# Mutating a minibinder against a SLAP domain-containing protein

The target is a SLAP domain-containing protein from Bacillales.

Target sequence: MQHLQFETAWDKTLSAKDRHFIQEIFLETRISASKENILFTPLWQAVNHQGALLVTVLIHNFSTRALSFNDQTLLYLENGETVAEYSFTLPQLNITGKTSMPWTFIFPATRLNQQPLFENGELVIPE

Starting binder sequence: QNRMSASAHLHALIQELREDGYSEEAVEKLVKIAKEYAEKNGEEDEEVFQQAYDLVMEILEKEQ

Here is the predicted structure of the unmutated complex.
Amino acid sequence: MQHLQFETAWDKTLSAKDRHFIQEIFLETRISASKENILFTPLWQAVNHQGALLVTVLIHNFSTRALSFNDQTLLYLENGETVAEYSFTLPQLNITGKTSMPWTFIFPATRLNQQPLFENGELVIPE
Amino acid sequence: QNRMSASAHLHALIQELREDGYSEEAVEKLVKIAKEYAEKNGEEDEEVFQQAYDLVMEILEKEQ
């Protein structure tokens, strides 16, 4: 059975409104429709005042093994085009088996290939 | 979706501290101040959390 968890700082600061929204998305997406072990469900995206791209997703670990990010390359795509590419090392993020967790990935402004349109955005692990 | 929830924005600010090499003690300071500012403002919003972040950065720079 898939579980929803929040990282400690998220759990301490998350508004009731945003918590309920994430819970709703979790209930809609907690059953894997594919053979993928890892899925990123989009929640929010924005560019901050420094030009960095903020991509917030619900990370689904559908496997039985813990998921962590150590020099892990992620791509943010829009309409099949790579808008941003960056490698993440996130020692605070360890997702146990069968667990979903929200997370915001920050792509530095210098790593943007083009201006985001925020249309059909997705976060992927490159193959 | 081209907007960010206030909670997600605060999480991004927390990650900025972590990625800049600040300790979890600094993260705890930001969490505390952000909660205090949200209580005083009566609502959680991106500008309020940015103000909390700016204050924490001033404090951390003085402690160097």
């Amino acid at each position: 059975m898939q579980h929803l968890q929040f990282e400690t700082a998220w759990d301490k600061t998350l508004s009731a409104k945003d918590r309920h929204f994430i819970q709703e998305i979790f209930l809609e997406t907690r059953i894997s429709a594919s053979k993928e072990n890892i899925l990123f469900t989009p929640l929010w995206q924005a560019v901050n005042h420094q030009g960095a791209l903020l991509v917030t997703v619900l990370i689904h670990n559908f496997s039985t093994r813990a998921l962590s990010f150590n020099d892990q390359t992620l791509l943010y795509l829009e309409n099949g085009e790579t808008v941003a590419e960056y490698s993440f090392t996130l020692p605070q993020l360890n997702i146990t088996g069968k667990t979903s967790m929200p997370w915001t990935f920050i792509f530095p402004a210098t790593r943007l290939n083009q201006q985001p349109l925020f249309e059909n955005g997705e976060l992927v692990i490159p193959e | 979706q081209n907007r960010m929830s206030a909670s997600a924005h605060l999480h991004a600010l927390i990650q900025e501290l972590r990625e800049d090499g600040y300790s979890e003690e600094a993260v705890e300071k930001l969490v505390k101040i952000a909660k205090e500012y949200a209580e005083k403002n009566g609502e959680e919003d991106e500008e309020v959390f940015q103000q909390a972040y700016d204050l924490v950065m001033e404090i951390l720079e003085k402690e160097q």

All structures and binding outcomes here are computed predictions, not measurements.

## Design 1: R18V

Arg18, in the binder's first helix, forms a salt bridge with target Glu7 and rests against target Gln92. Due to R18V, the predicted interaction is undermined.

Valine still touches Gln92, but the binder shifts and loses contacts elsewhere. The missing charge pair is the likely cause. The starting sequence remains the running best.

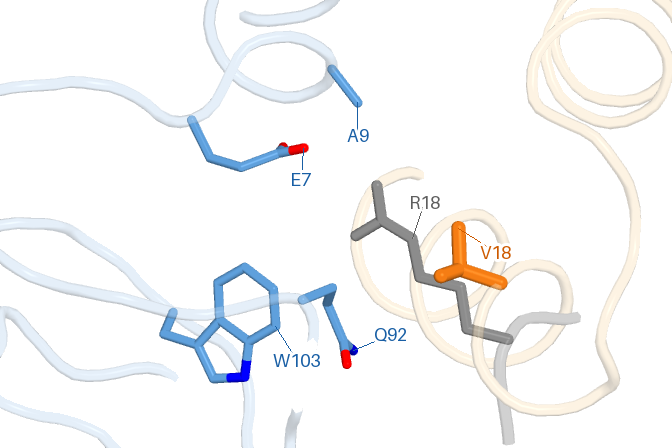
R18V, with the old side chain in gray, the new one in orange, and target Glu7, Ala9, Gln92 and Trp103 in blue. Only one of the repeated predictions is pictured each time, with dashes for its possible hydrogen bonds; the text counts only contacts that most of the models share.

## Design 2: Q15A

Binder Gln15, also in helix 1, lies against target Trp103. The consequence of Q15A is strengthened predicted binding, and this design becomes the running best.

Alanine contacts target Ile106 instead, while binder His11 gains a hydrogen bond to target Thr13. A small, nonpolar, helix-favoring residue probably seats the helix better here.

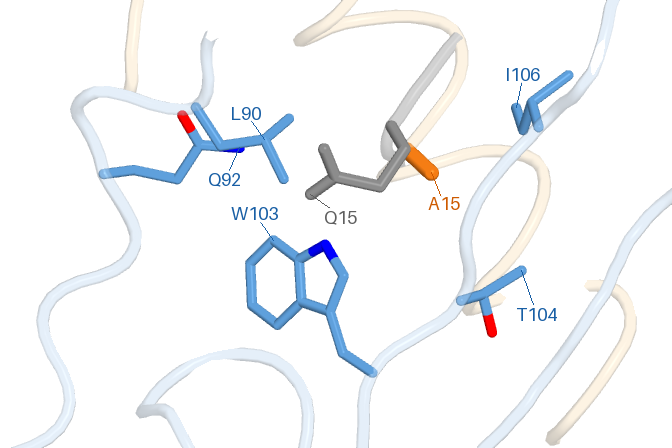
Q15A beside target Trp103, Thr104 and Ile106.

## Design 3: L10I and E16L

In binder helix 1, Leu10 leans on target Thr13, and Glu16 grazes target Gln50 and Ile106. Under L10I and E16L, predicted affinity moves sharply downward.

Leu16 meets Ile106, but Ile10 hardly reaches Thr13, and binder Val31 and Lys35 lose contacts with target Lys12. A looser hold on Lys12 and Thr13 may be responsible, though neither mutation can be blamed alone.

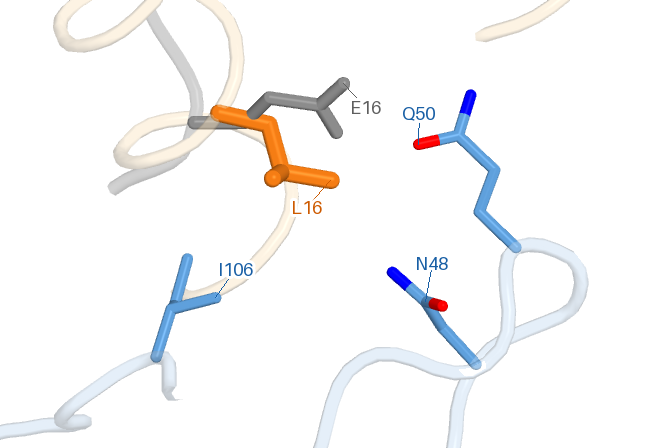
E16L near target Asn48, Gln50 and Ile106.

## Design 4: H11F and K35W

Binder His11 nestles among target Trp10, Thr13 and Leu14, hydrogen bonding to Thr13. Binder Lys35, in helix 2, hydrogen bonds to the backbone of target Lys12. Here's what H11F and K35W do to this binder: they greatly lower predicted affinity.

Phe11 contacts target Trp10, Leu14 and Trp44, Trp35 only brushes Thr13, and the binder moves. Trading hydrogen bonds for bulky rings may explain the drop, with each mutation's share unknown.

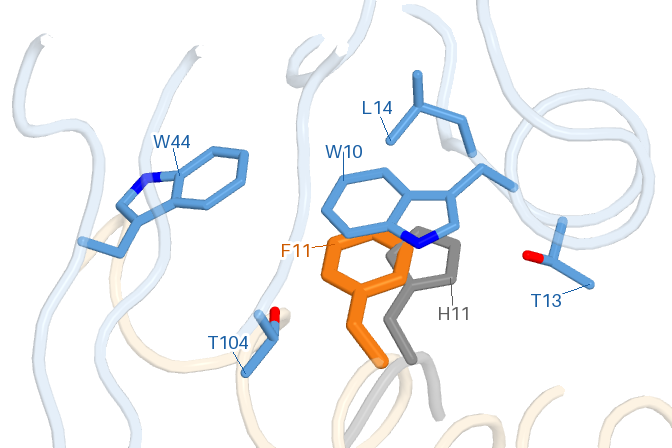
H11F among target Trp10, Thr13, Leu14 and Trp44.

## Design 5: R18M

In the running best, binder Arg18 still pairs with target Glu7 and touches target Gln92. Due to R18M, the modelled interaction is undermined.

Methionine lies along target Glu7, Gln92 and Trp103 in a shifted pose. Like valine it is uncharged, which suggests that nonpolar contact cannot replace the salt bridge.

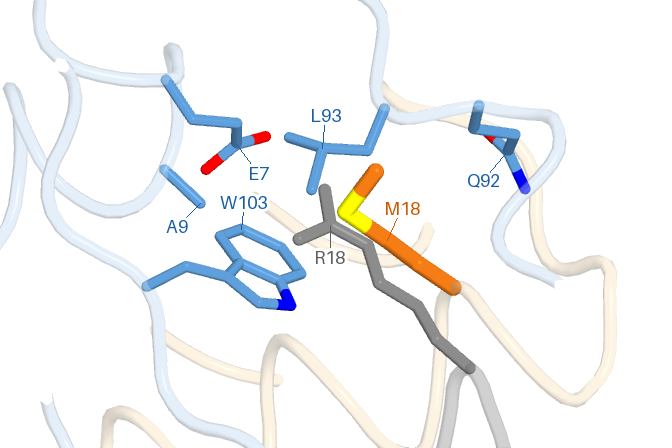
R18M beside target Glu7, Gln92 and Trp103.

## Design 6: M4N

Met4, in the binder's N-terminal loop, covers target Trp44, Ala46 and Leu54. The consequence of M4N is severely weakened predicted binding.

Asparagine finds no lasting partner, the binder repositions, and its Ser5 loses a hydrogen bond to target Asp18. A short polar amide seems poorly suited to this hydrophobic patch.

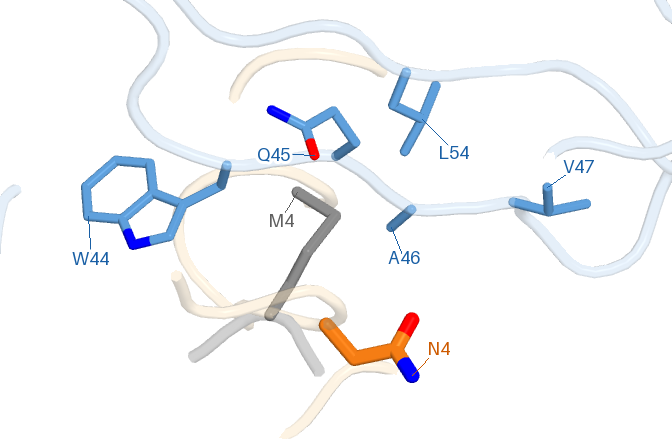
M4N near target Trp44, Ala46 and Leu54.

## Design 7: S7T

Binder Ser7, early in helix 1, sits against target Ser15. Under S7T, computed affinity moves steeply downward.

Threonine touches target Leu14 and hydrogen bonds to target Asp18, which alone would not explain a loss. However, binder His11 and Ile14 let go of target Leu14 and Ala9, respectively, so the extra methyl may disturb neighboring contacts.

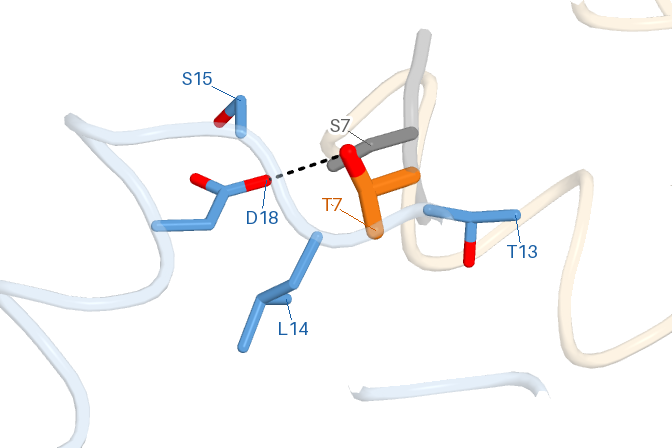
S7T beside target Thr13, Leu14, Ser15 and Asp18.

## Design 8: L10H

Binder Leu10 presses against target Thr13. Here's what L10H does to this binder: it lowers predicted affinity substantially.

Histidine only skims Thr13. Binder His11 also loses its hydrogen bond to that residue, and binder Ala15 parts from target Ile106. Leucine's shape probably matters alongside its hydrophobicity, since isoleucine also made poor contact in design 3.

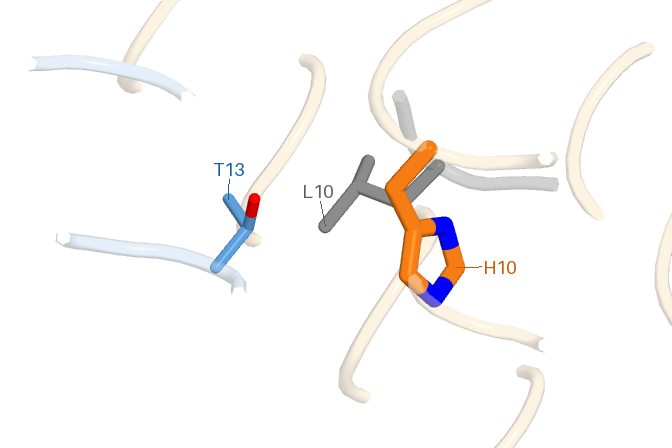
L10H next to target Thr13.

## Design 9: L10I and R18M

Binder Leu10 contacts target Thr13, while binder Arg18 engages target Glu7 and Gln92. Due to L10I and R18M, the predicted interaction is badly undermined.

Ile10 keeps the Thr13 contact this time, and Met18 touches target Glu7, Gln92 and Trp103, but the salt bridge disappears and the pose changes. The drop exceeds that for R18M alone, suggesting that β-branched isoleucine adds its own cost.

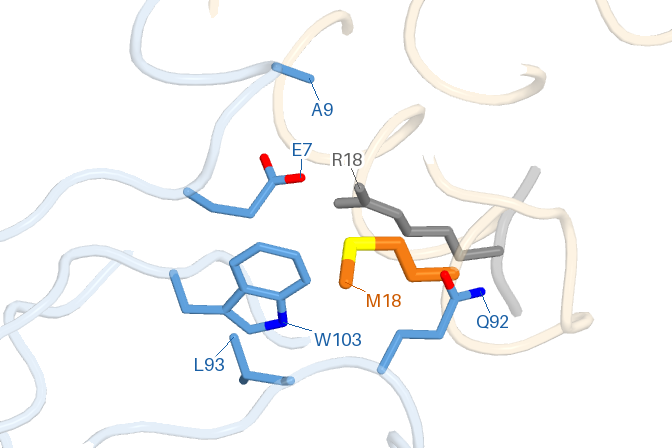
R18M with target Glu7, Gln92, Leu93 and Trp103.

## Design 10: A15G

Binder Ala15 rests on target Ile106. The consequence of A15G is much weaker predicted binding.

Glycine scarcely reaches Ile106. Removing the methyl likely costs both nonpolar contact and helix stability, so a smaller residue helps here only up to a point.

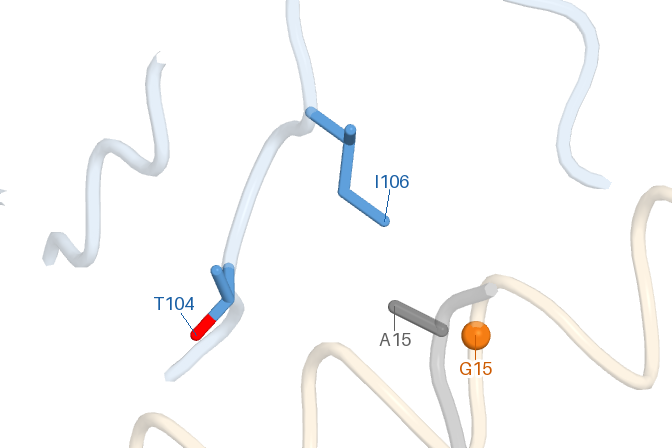
A15G beside target Thr104 and Ile106.

## Design 11: M4L

Binder Met4 spans target Trp44, Ala46 and Leu54. Under M4L, predicted affinity moves upward, and the running best now carries M4L with Q15A.

Leucine keeps Trp44 and Ala46 but gives up Leu54, so the contacts do not explain the gain. Perhaps it offers similar hydrophobicity with less flexibility to lose on binding.

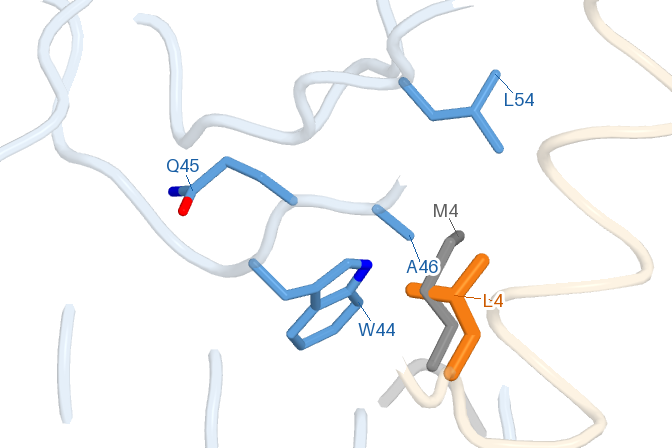
M4L near target Trp44, Ala46 and Leu54.

## Design 12: K35E

Binder Lys35 hydrogen bonds to the backbone of target Lys12. Here's what K35E does to this binder: it sharply lowers expected affinity.

Glutamate makes only glancing contact with target Lys12 and Thr13. Unlike lysine, it cannot donate a hydrogen bond to a backbone carbonyl, which probably outweighs any attraction to the charge on Lys12.

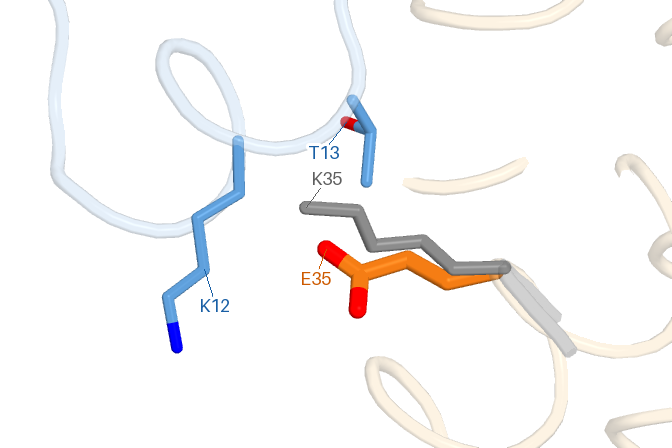
K35E beside target Lys12 and Thr13.

## Design 13: Q1N and I33V

Neither Gln1, at the binder's tip, nor Ile33, in its second helix, touches the target consistently. With Q1N and I33V, the predicted interaction is essentially undisturbed.

The replacements form no stable contacts either, which likely explains the indifference. Neither is carried forward.

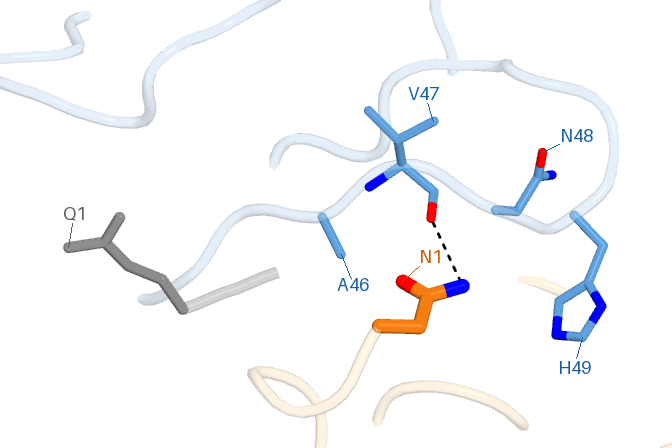
Q1N, with the old binder overlaid on the new pose, near target Ala46, Val47, Asn48 and His49.

## Design 14: V31I

Binder Val31, in helix 2, fits against target Lys12 and Thr13. The consequence of V31I is greatly weakened binding in the prediction.

Isoleucine keeps Thr13 but trades Lys12 for target Ala9, while binder Ser7 and His11 lose contacts with Thr13. The added bulk may crowd this region, and a new salt bridge from binder Glu28 to Lys12 does not compensate.

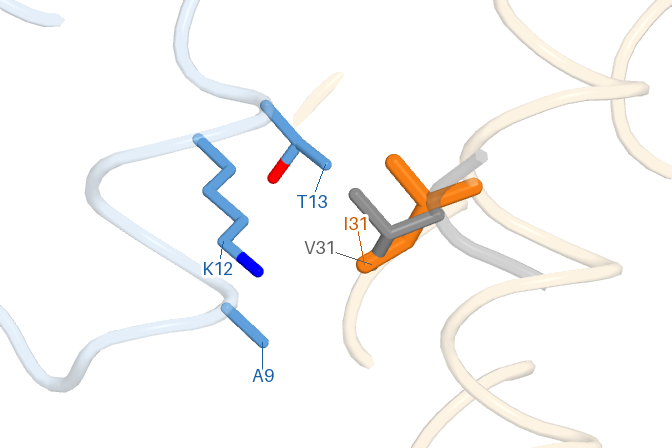
V31I among target Ala9, Lys12 and Thr13.

## Design 15: H11I and E19F

Binder His11 touches target Trp10 and Leu14 and hydrogen bonds to target Thr13. Further along helix 1, binder Glu19 grazes target Tyr86, Phe88, Leu90 and Ile106. Under H11I and E19F, modelled affinity moves upward, and both mutations join the running best.

Ile11 contacts Trp10 and Thr13, and Phe19 settles against target Tyr86, Ile106 and Pro108. Binder Ser7 gains hydrogen bonds to target Ser15 and Asp18. An aromatic ring plausibly suits the hydrophobic patch better than a carboxylate, but neither mutation is tested alone.

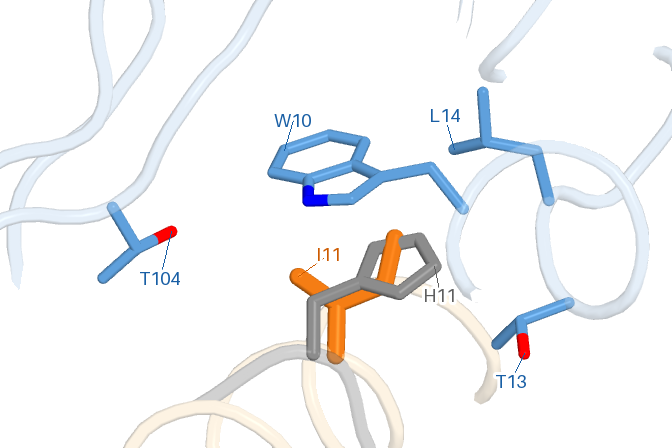
H11I beside target Trp10, Thr13, Leu14 and Thr104.

## Design 16: K40E

Binder Lys40, in helix 2, has no persistent partner on the target. Here's what K40E does to this binder: it keeps predicted affinity roughly unchanged.

Glutamate also stays clear of the target, so the charge reversal is probably too remote to matter. The running best keeps lysine.

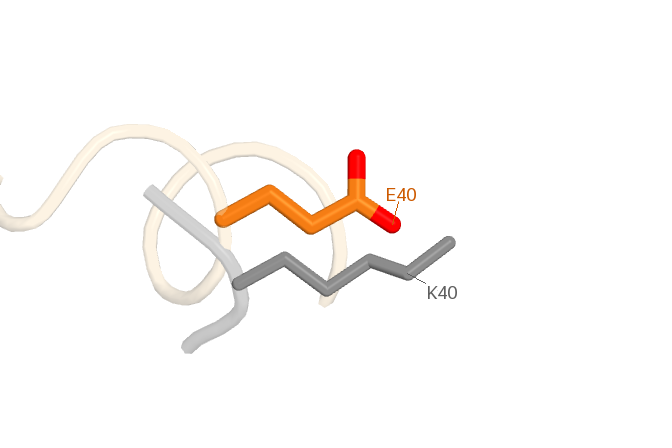
K40E, with no target residue close enough to draw.

## The overall best design

Design 15, carrying M4L, H11I, Q15A and E19F, is the overall best. Its predicted binding is far better than that of the starting sequence, and its interface is modelled with confidence.

Final binder sequence: QNRLSASAHLIALIAELRFDGYSEEAVEKLVKIAKEYAEKNGEEDEEVFQQAYDLVMEILEKEQ

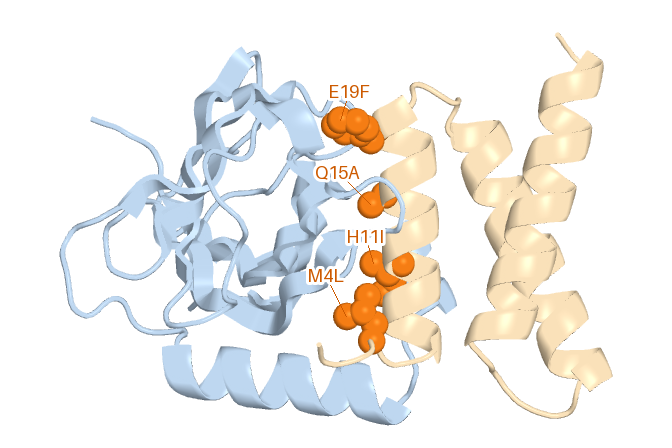
The final complex, with the target in pale blue, the binder in pale orange and the mutated side chains as orange spheres.

## What this target wants from a binder

The predictions favor closely fitted nonpolar side chains: binder Leu4 on target Trp44 and Ala46, binder Leu10 and Val31 around target Lys12 and Thr13, and binder Ala15 against target Thr104 and Ile106. Binder Ile11 and Phe19 are favored as a pair, the first beside target Trp10 and the second over target Tyr86, Ile106 and Pro108.

They also favor keeping specific polar partners: binder Arg18 for target Glu7, binder Lys35 for the backbone of target Lys12, and binder Ser7 for target Ser15 and Asp18.

On the binder, the predictions argue against a short polar residue at position 4, histidine or isoleucine at 10, glycine at 15, an uncharged residue at 18 and an acid at 35. Even one extra methyl is disfavored at 7 or 31, whereas the mutations tried outside the interface, at 1, 33 and 40, make little predicted difference.